# Mutating a nanobody against a Kordiimonas RidA protein

A methionine projects from a helix of the target, a RidA family protein from Kordiimonas, and aromatic side chains of the starting nanobody gather around it. All structures and binding changes here come from computer prediction, not from experiments.

Target sequence: MYKTLILALSLGVATTAYAGDKVVHHSSANPNAPYTPVVQHGNTLYLSGQLGYDENRKLPEGITAQTHNIMKRIKMLVDTHGSSMKHVVKCTAFLKDVAEWGDFNKVYTQYFEPGFRPARSAVGIGGVPAGARVEVECIAAFKE

Starting nanobody: EVQLVESGGGLVQAGGSLRLSCVASGITFNDFGAAWYRQPPGNERDWVATIRGDRKHEADSVKGRFTVSRDNAKNTLYLQMNSLEPEDTATYYCWDQAFWIWGQGTLVTVSS

Co-folded model of the target and the binder:
């Protein structure tokens, strides 16, 4: 008689407790925020779009300074959520004026090593919040 | 007002240890992400370690030497720094993701 088979059935309970928990919301402290800064689904991180605010919560003039701030904020999000800039797989750039695409690229490309630049769309749009020149959202692979 | 205040910096010899503290007021450290960053002289601020809930991770350059922790009862974030090297010399900052705020920093100088 296989008494060990009865004991094996009890092991299934612990593993099933985590099977349905695939989405993690890394929320902000603002309960009324209309978005979540970082959402993890399995091994993928979805980052909310970033605007180019500086450390004083001011939006500097021009796309160059704003893009530097955006890319630093994206780096902070991936570093603090178990990823890295090398694990960014997709970005989308929303430009208030598509004519600034070249100036945006001169900054944007500095934040990725050659050969590790993510897939990208970059498009001109009718408006960016706060009168910004650009917004960038990225998707990253979780490395841990 | 919402504020983060770092302390515990100072001068330490290479190979030594130091523990940094970051006390929050106006917010509560809890399940939100909190992190340590450092800014070496003349360089940009760079990530050191993060704690979120029970999960911790560290930058490769400090892995095995630095440990982040949190005491919710004291509303305090800690960075235990062991086996310090001169390259660890920097101003260390506490950062809170929920409010996207920084502390004022605390200077750590590691002498050879």
């Amino acid at each position: 008689m296989y008494k060990t088979l009865i004991l094996a059935l009890s092991l299934g309970v612990a593993t099933t407790a985590y099977a349905g928990d695939k989405v993690v919301h890394h929320s902000s402290a603002n309960p009324n925020a209309p978005y979540t800064p970082v959402v993890q689904h399995g091994n993928t991180l979805y980052l909310s779009g970033q605007l180019g605010y500086d450390e004083n919560r001011k939006l500097p003039e021009g796309i160059t300074a704003q893009t530097h701030n955006i890319m630093k904020r994206i780096k902070m999000l991936v570093d603090t959520h178990g990823s890295s800039m090398k694990h960014v797989v997709k970005c989308t750039a929303f430009l208030k004026d598509v004519a600034e695409w070249g100036d945006f690229n001169k900054v944007y490309t500095q934040y990725f090593e050659p050969g590790f630049r993510p897939a990208r769309s970059a498009v001109g749009i009718g408006g960016v919040p706060a009168g910004a020149r650009v917004e960038v959202e990225c998707i990253a692979a979780f490395k841990e | 007002e919402v504020q983060l205040v770092e302390s515990g910096g100072g001068l330490v010899q290479a190979g030594g240890s130091l523990r940094l503290s970051c006390v929050a007021s106006g917010i509560t450290f809890n399940d939100f992400g909190a992190a340590w960053y450092r800014q070496p002289p003349g360089n940009e601020r760079d990530w050191v370690a993060t704690i979120r809930g029970d999960r911790k991770h560290e930058a490769d350059s400090v892995k095995g030497r630095f440990t982040v922790s949190r005491d919710n009862a004291k509303n305090t974030l800690y960075l235990q720094m062991n086996s310090l090297e001169p390259e660890d010399t920097a101003t260390y900052y506490c950062w809170d993701q929920a409010f996207w705020i920084w502390g004022q920093g605390t200077l750590v100088t590691v002498s050879s």

Numbering runs sequentially along each chain, without an antibody scheme. The methionine is target Met76, and the site also includes Thr80 on its helix, His81 just beyond, and the stretch from His26 to Ala29. Each variant is compared with the parent sequence, the best design up to that point.

## R52Q/W95Y

The binder's Arg52, in CDR2, touches target His26 and hydrogen-bonds to His81. Its Trp95, in CDR3, rests on target Met76 and Thr80. What is the expected affinity change for R52Q/W95Y?

Result: A large decrease. No reliable binding pose emerges, and this variant alone cannot separate the two mutations. The parent sequence stays.

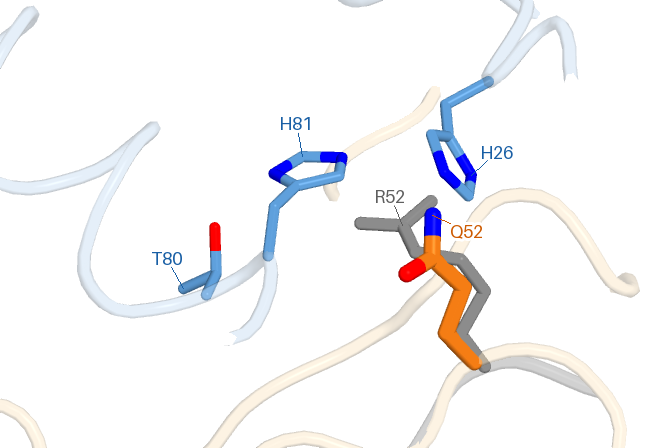
R52Q laid onto the parent's pose near target His26, Thr80 and His81, with the old side chain gray, the new one orange and target residues blue. Only one of the repeated predictions is pictured each time, with dashes for its possible hydrogen bonds; some don't hold up in repeat predictions, and the text doesn't count them.

## A98G

The binder's Ala98, in CDR3, lies against target Ala29. Does A98G weaken predicted binding?

Result: No, it strengthens it. Gly98 forms a backbone-to-backbone hydrogen bond with Ala29, perhaps because glycine's flexibility lets the two chains line up. A98G enters the parent sequence.

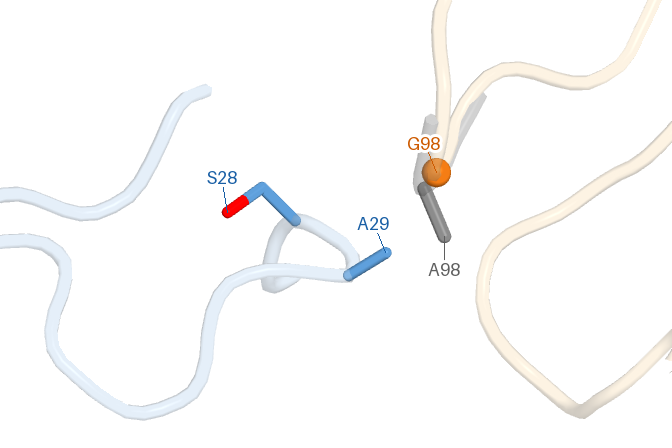
A98G beside target Ser28 and Ala29.

## G98Y

The binder's Gly98 meets target Ala29 through that backbone bond. What does G98Y do to predicted affinity?

Result: It lowers it. Tyr98 spreads over target Ser27, Ser28 and Ala29, but the hydrogen bond is gone, and the added surface apparently does not compensate. Gly98 stays.

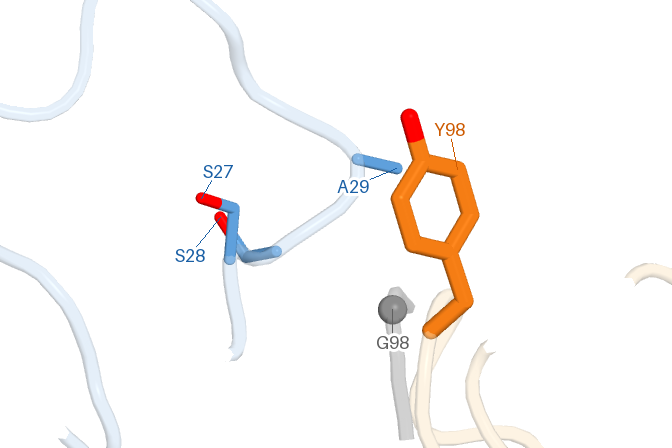
G98Y beside target Ser27, Ser28 and Ala29.

## W95Y

The binder's Trp95 covers target Met76 and Thr80, and here it changes alone. Is predicted binding diminished in the W95Y variant?

Result: Yes, greatly, and no dependable pose is found. Tyrosine's smaller, more polar ring may cover the helix poorly. This mutation could account for the R52Q/W95Y loss by itself, leaving the effect of R52Q unknown. Trp95 stays.

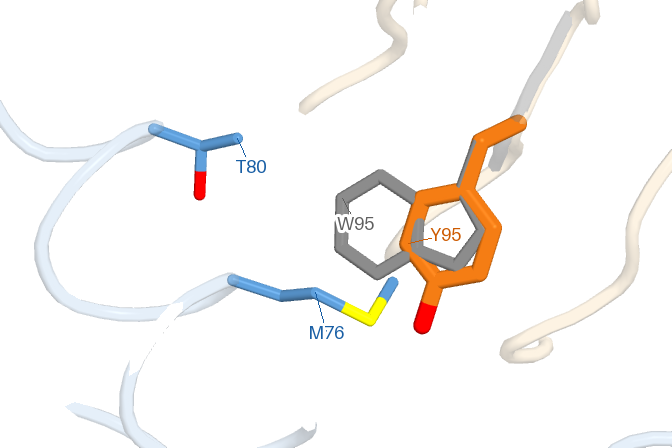
W95Y laid onto the parent's pose, with target Met76 and Thr80.

## H57Y

The binder's His57, in CDR2, touches target Gly82 and Glu144 in the starting design but has no consistent partner in the current parent. True or false: H57Y is predicted to outperform the parent sequence?

Result: True. Tyr57 settles against target His81 and Gly82. Its larger ring probably suits the flat backbone that glycine leaves exposed. H57Y is carried forward alongside A98G.

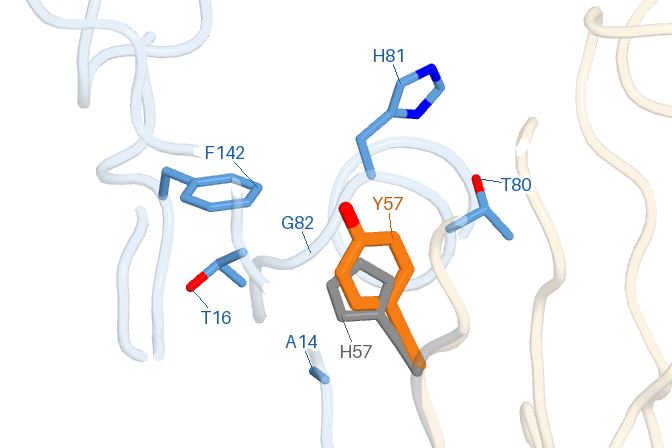
H57Y near target Thr80, His81, Gly82 and Phe142, with the old binder laid onto the new pose.

## W95F

The binder's Trp95 sits on target Met76 and Thr80, and phenylalanine offers a ring with no polar group. Going by the prediction, should W95F be avoided?

Result: Yes, modelled binding drops sharply, again without a trustworthy pose. Tyrosine's hydroxyl is therefore unlikely to be the whole problem, and the helix seems to need tryptophan's broad double ring. Trp95 stays.

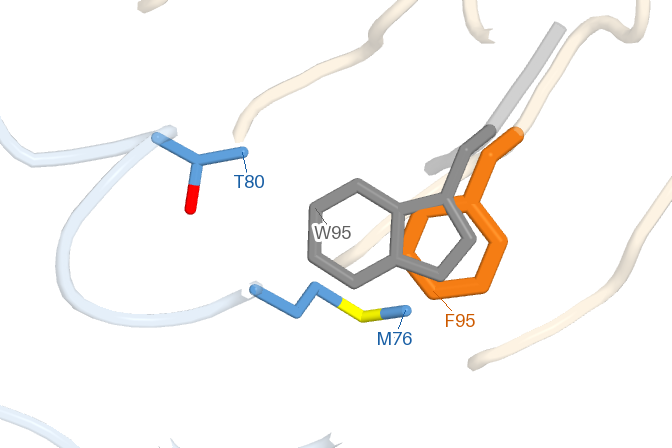
W95F beside target Met76 and Thr80.

## Y57S

The binder's Tyr57 leans on target His81 and Gly82. What affinity change is expected for Y57S?

Result: A decrease. Ser57 makes no lasting contact with the target. It keeps a hydroxyl but is probably too short to reach, which suggests that the ring matters. Tyr57 stays.

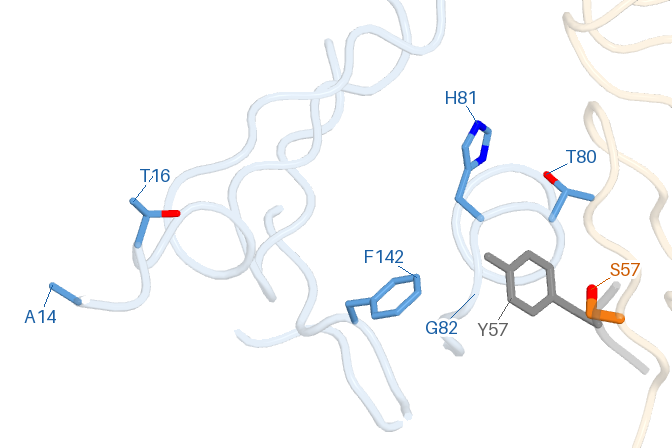
Y57S near target Thr80, His81, Gly82 and Phe142.

## F32I

The binder's Phe32, in CDR1, lies along target Ser27, Ser28 and Ala29. Does F32I weaken modelled binding?

Result: Yes, it does. Ile32 only grazes those residues. A flat ring likely covers this run of small side chains better than a shorter, branched group can. Phe32 stays.

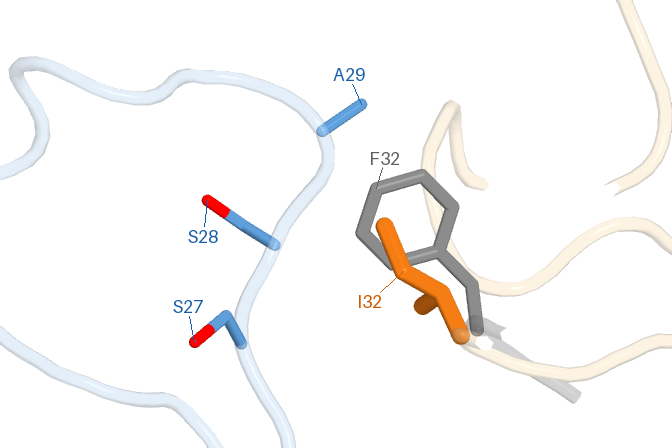
F32I beside target Ser27, Ser28 and Ala29.

## G98R

The binder's Gly98 bonds to the backbone of target Ala29, and arginine brings a long, charged side chain. What does G98R do to expected affinity?

Result: It leaves it about unchanged. Arg98 keeps the backbone bond and also touches Ala29. Binder Arg52 and Gln97 gain hydrogen bonds to target His26 and Ser27, respectively, while Phe32 loses its contacts. A large residue thus seems tolerable if the backbone bond survives. With no gain, Gly98 stays.

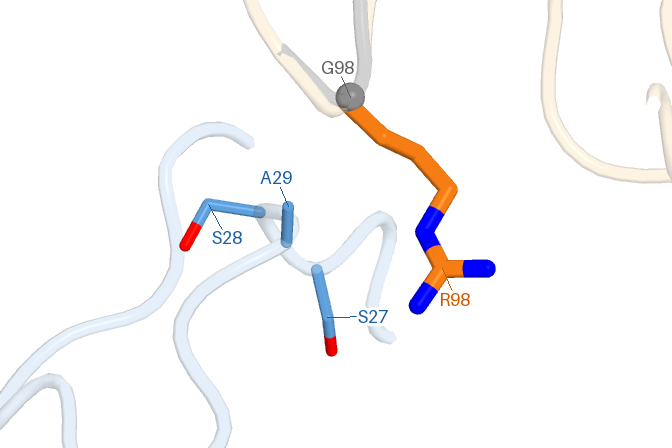
G98R beside target Ser27, Ser28 and Ala29.

## R55P/G98N

The binder's Arg55, in CDR2, brushes target Thr15 and Phe142, while Gly98 bonds to target Ala29. Is predicted binding diminished in R55P/G98N?

Result: Yes, severely. Pro55 has no regular partner, and Asn98 gives up the Ala29 bond for a faint touch on target Ser27. Binder Arg52 gains contact with target His26 but loses a bond to the Thr80 backbone. Proline may distort CDR2, though either mutation could be responsible. Neither is kept.

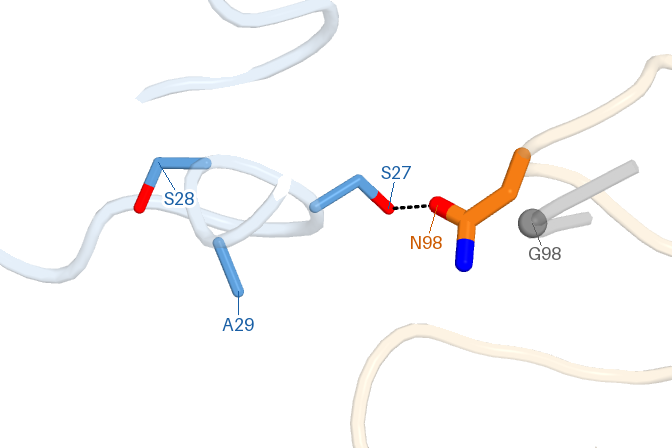
G98N, one of the two mutations, beside target Ser27, Ser28 and Ala29.

## Y57R

The binder's Tyr57 contacts target His81 and Gly82, close to the acidic Glu144. True or false: Y57R is expected to outperform the parent sequence?

Result: False, it underperforms by a wide margin. Arg57 touches Gly82 and Glu144 and hydrogen-bonds to the target's Thr80 backbone. Binder Arg52 loses its own bond to that backbone and shifts from His81 toward His26. The arginines may compete, although the contacts do not fully explain so large a loss. Tyr57 stays.

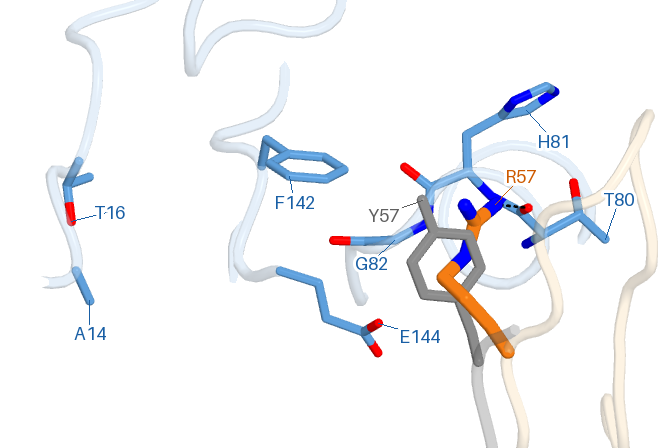
Y57R near target Thr80, His81, Gly82, Phe142 and Glu144.

## R55S

The binder's Arg55 makes only glancing contact with target Thr15 and Phe142. On predicted binding, should R55S be avoided?

Result: Yes, it drops. Ser55 has no stable contact with the target, but losing such light touches hardly explains the outcome. Arginine's charge or its effect on the loop may matter. Arg55 stays.

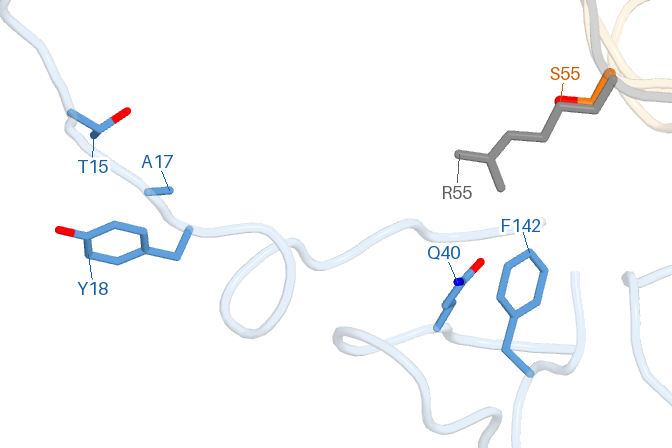
R55S near target Thr15, Ala17, Tyr18, Gln40 and Phe142.

## R52H

The binder's Arg52 lies against target His81 and hydrogen-bonds to both it and the Thr80 backbone. What is the expected affinity change for R52H?

Result: A large decrease. His52 instead touches and hydrogen-bonds to target His26, and new contacts from binder Trp47 and Gln97 do not make up the difference. Histidine may lack the reach or positive charge needed near the helix end. Arg52 stays.

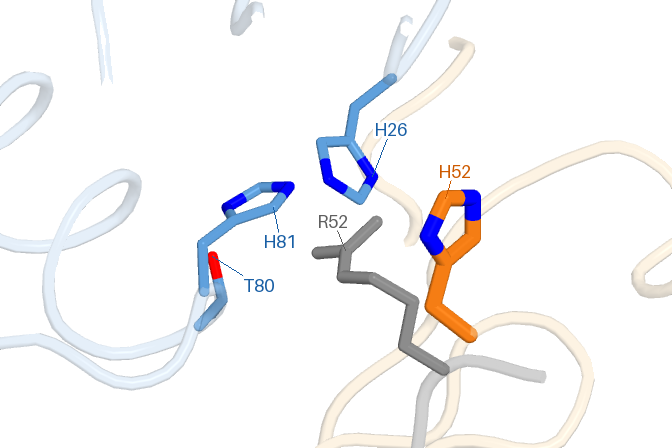
R52H among target His26, Thr80 and His81.

## G33L/Q97F

The binder's Gly33, in CDR1, has no consistent target contact. Its Gln97, in CDR3, skims target His26, Ser27, Pro37 and His81. Does G33L/Q97F weaken predicted binding?

Result: No, it strengthens it. Leu33 meets target Thr80 and His81, while Phe97 nestles among His26, Pro37, Val38, Leu77 and His81. Binder Thr50 gains a bond to the Thr80 backbone as Arg52 trades that bond for one to His26, and Phe32 loses Ser27 and Ser28. Filling nonpolar space probably drives the gain, though neither mutation can be credited alone. Both enter the parent sequence.

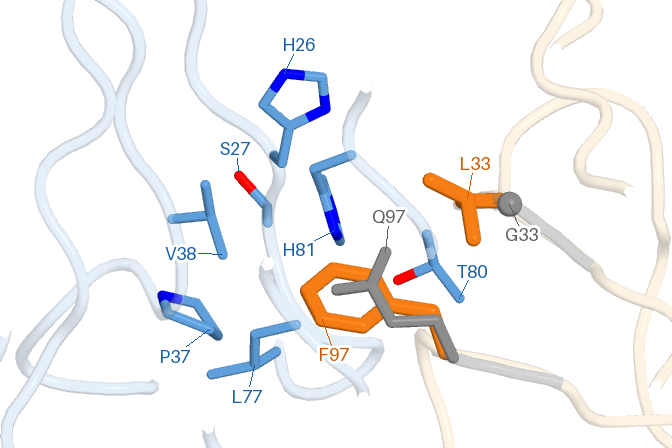
G33L/Q97F with target His26, Ser27, Pro37, Val38, Leu77, Thr80 and His81.

## F97L

The binder's Phe97 occupies the pocket lined by target His26, Pro37, Val38, Leu77 and His81. What does F97L do to modelled affinity?

Result: It lowers it. Leu97 retains only Pro37 and His81, and binder Gly98 swaps its Ala29 bond for one to target Ser28. Leucine seems too small to fill the pocket and steady the loop. Phe97 stays.

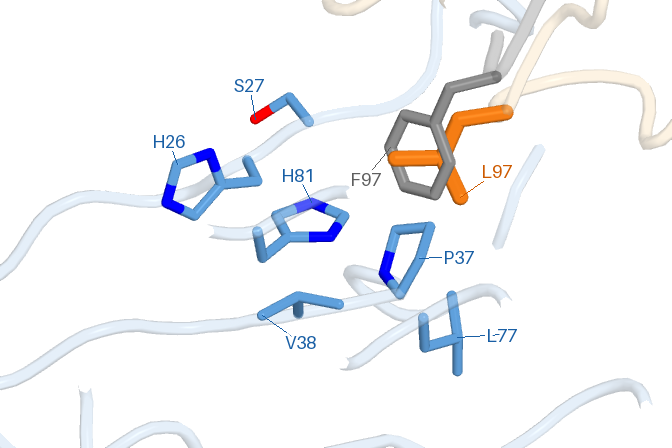
F97L among target His26, Ser27, Pro37, Val38, Leu77 and His81.

## F97M

The binder's Phe97 spans that pocket from target His26 to Leu77, and methionine is a flexible, nonpolar alternative. Is expected binding diminished in F97M?

Result: Yes, diminished. Met97 reaches Pro37, Leu77 and His81 but misses His26 and Val38. Binder Gly98 and Phe99 also lose their hold on target Ala29. Together with leucine, this suggests that the pocket prefers a broad, rigid ring. Phe97 stays.

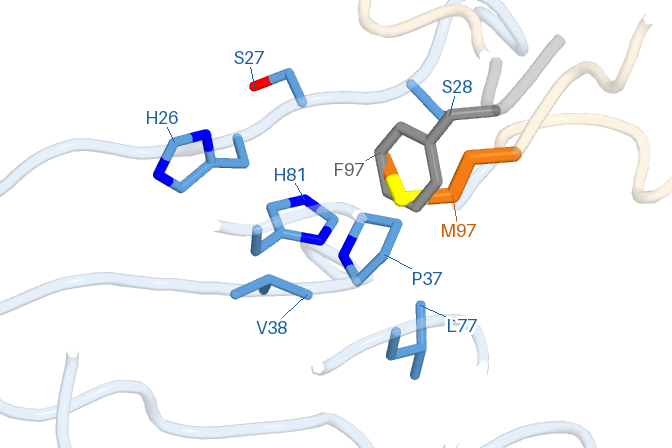
F97M among target His26, Ser27, Ser28, Pro37, Val38, Leu77 and His81.

## L33Y

The binder's Leu33 sits against target Thr80 and His81. True or false: L33Y is predicted to outperform the parent sequence?

Result: False, it underperforms. Tyr33 keeps only His81, and binder Thr50 loses its bond to the Thr80 backbone. The longer ring may fit poorly at the helix end. Leu33 stays.

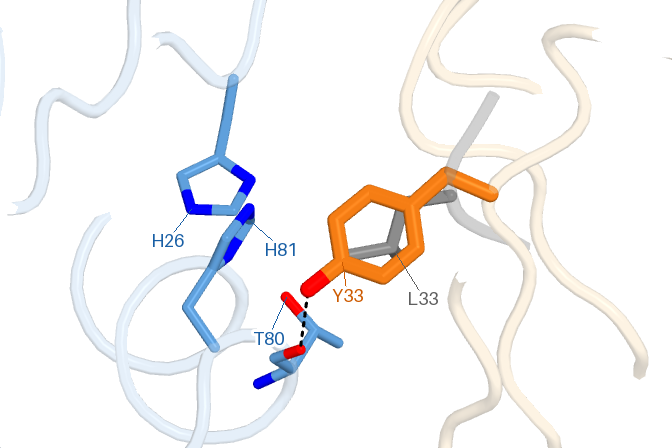
L33Y near target His26, Thr80 and His81.

## W95I

The binder's Trp95 still covers target Met76 and Thr80, now with Leu33 and Phe97 nearby. Judging by the prediction, should W95I be avoided?

Result: Yes, computed binding falls steeply. Ile95 scarcely reaches Met76. Binder Phe97 shifts onto Met76 and Thr80 and leaves His26 and Pro37, while Leu33 loses Thr80. Tryptophan appears both to cover the helix and to keep its neighbors in place. Trp95 stays.

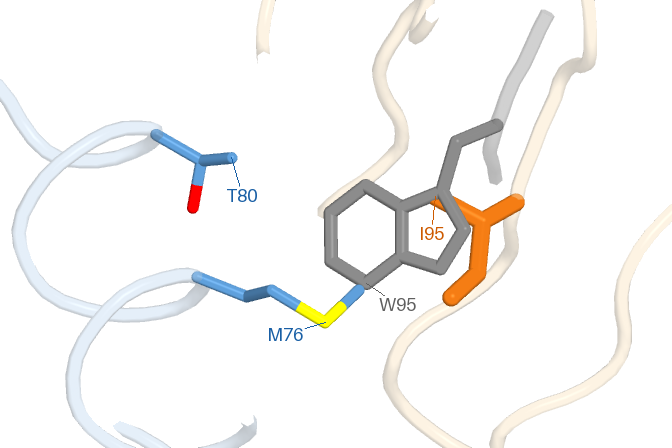
W95I beside target Met76 and Thr80.

## What this target wants from a binder

The best design overall is G33L/H57Y/Q97F/A98G. It has a confidently modelled interface and is predicted to bind far better than the starting nanobody.

Final sequence: EVQLVESGGGLVQAGGSLRLSCVASGITFNDFLAAWYRQPPGNERDWVATIRGDRKYEADSVKGRFTVSRDNAKNTLYLQMNSLEPEDTATYYCWDFGFWIWGQGTLVTVSS

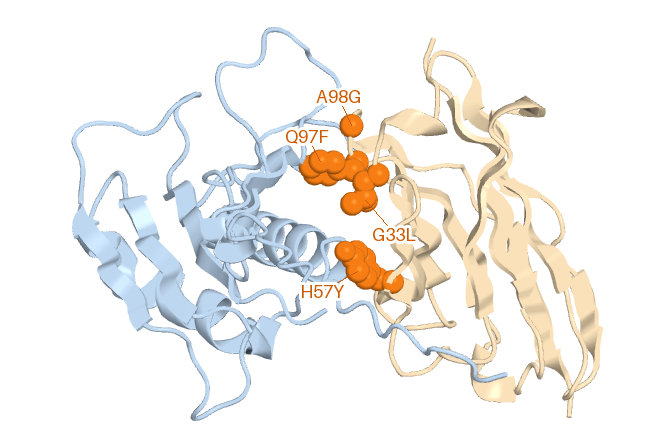
The whole final complex, with the target pale blue, the binder pale orange and the side chains that differ from the start as orange spheres.

The predictions favor broad aromatic cover over the target's helix, above all binder Trp95 on Met76 and Thr80. Binder Tyr37, Trp47, Trp100 and Trp102 also line that helix, although none is mutated here. Beside it, the predictions favor phenylalanine at binder position 97 for the pocket around target Pro37 and Leu77, and leucine at 33 against Thr80 and His81.

At the edges, they favor tyrosine at binder position 57 over target Gly82, arginines at 52 and 55, and phenylalanine at 32, though positions 32, 52 and 55 are tested only before G33L/Q97F. Position 98 appears to need a residue that preserves the backbone bond to target Ala29, as glycine and arginine do.

The predictions argue most strongly against a smaller side chain at binder position 95, histidine at 52 and arginine at 57. They also disfavor leucine or methionine at 97, tyrosine at 33 or 98, isoleucine at 32, and serine at 55 or 57.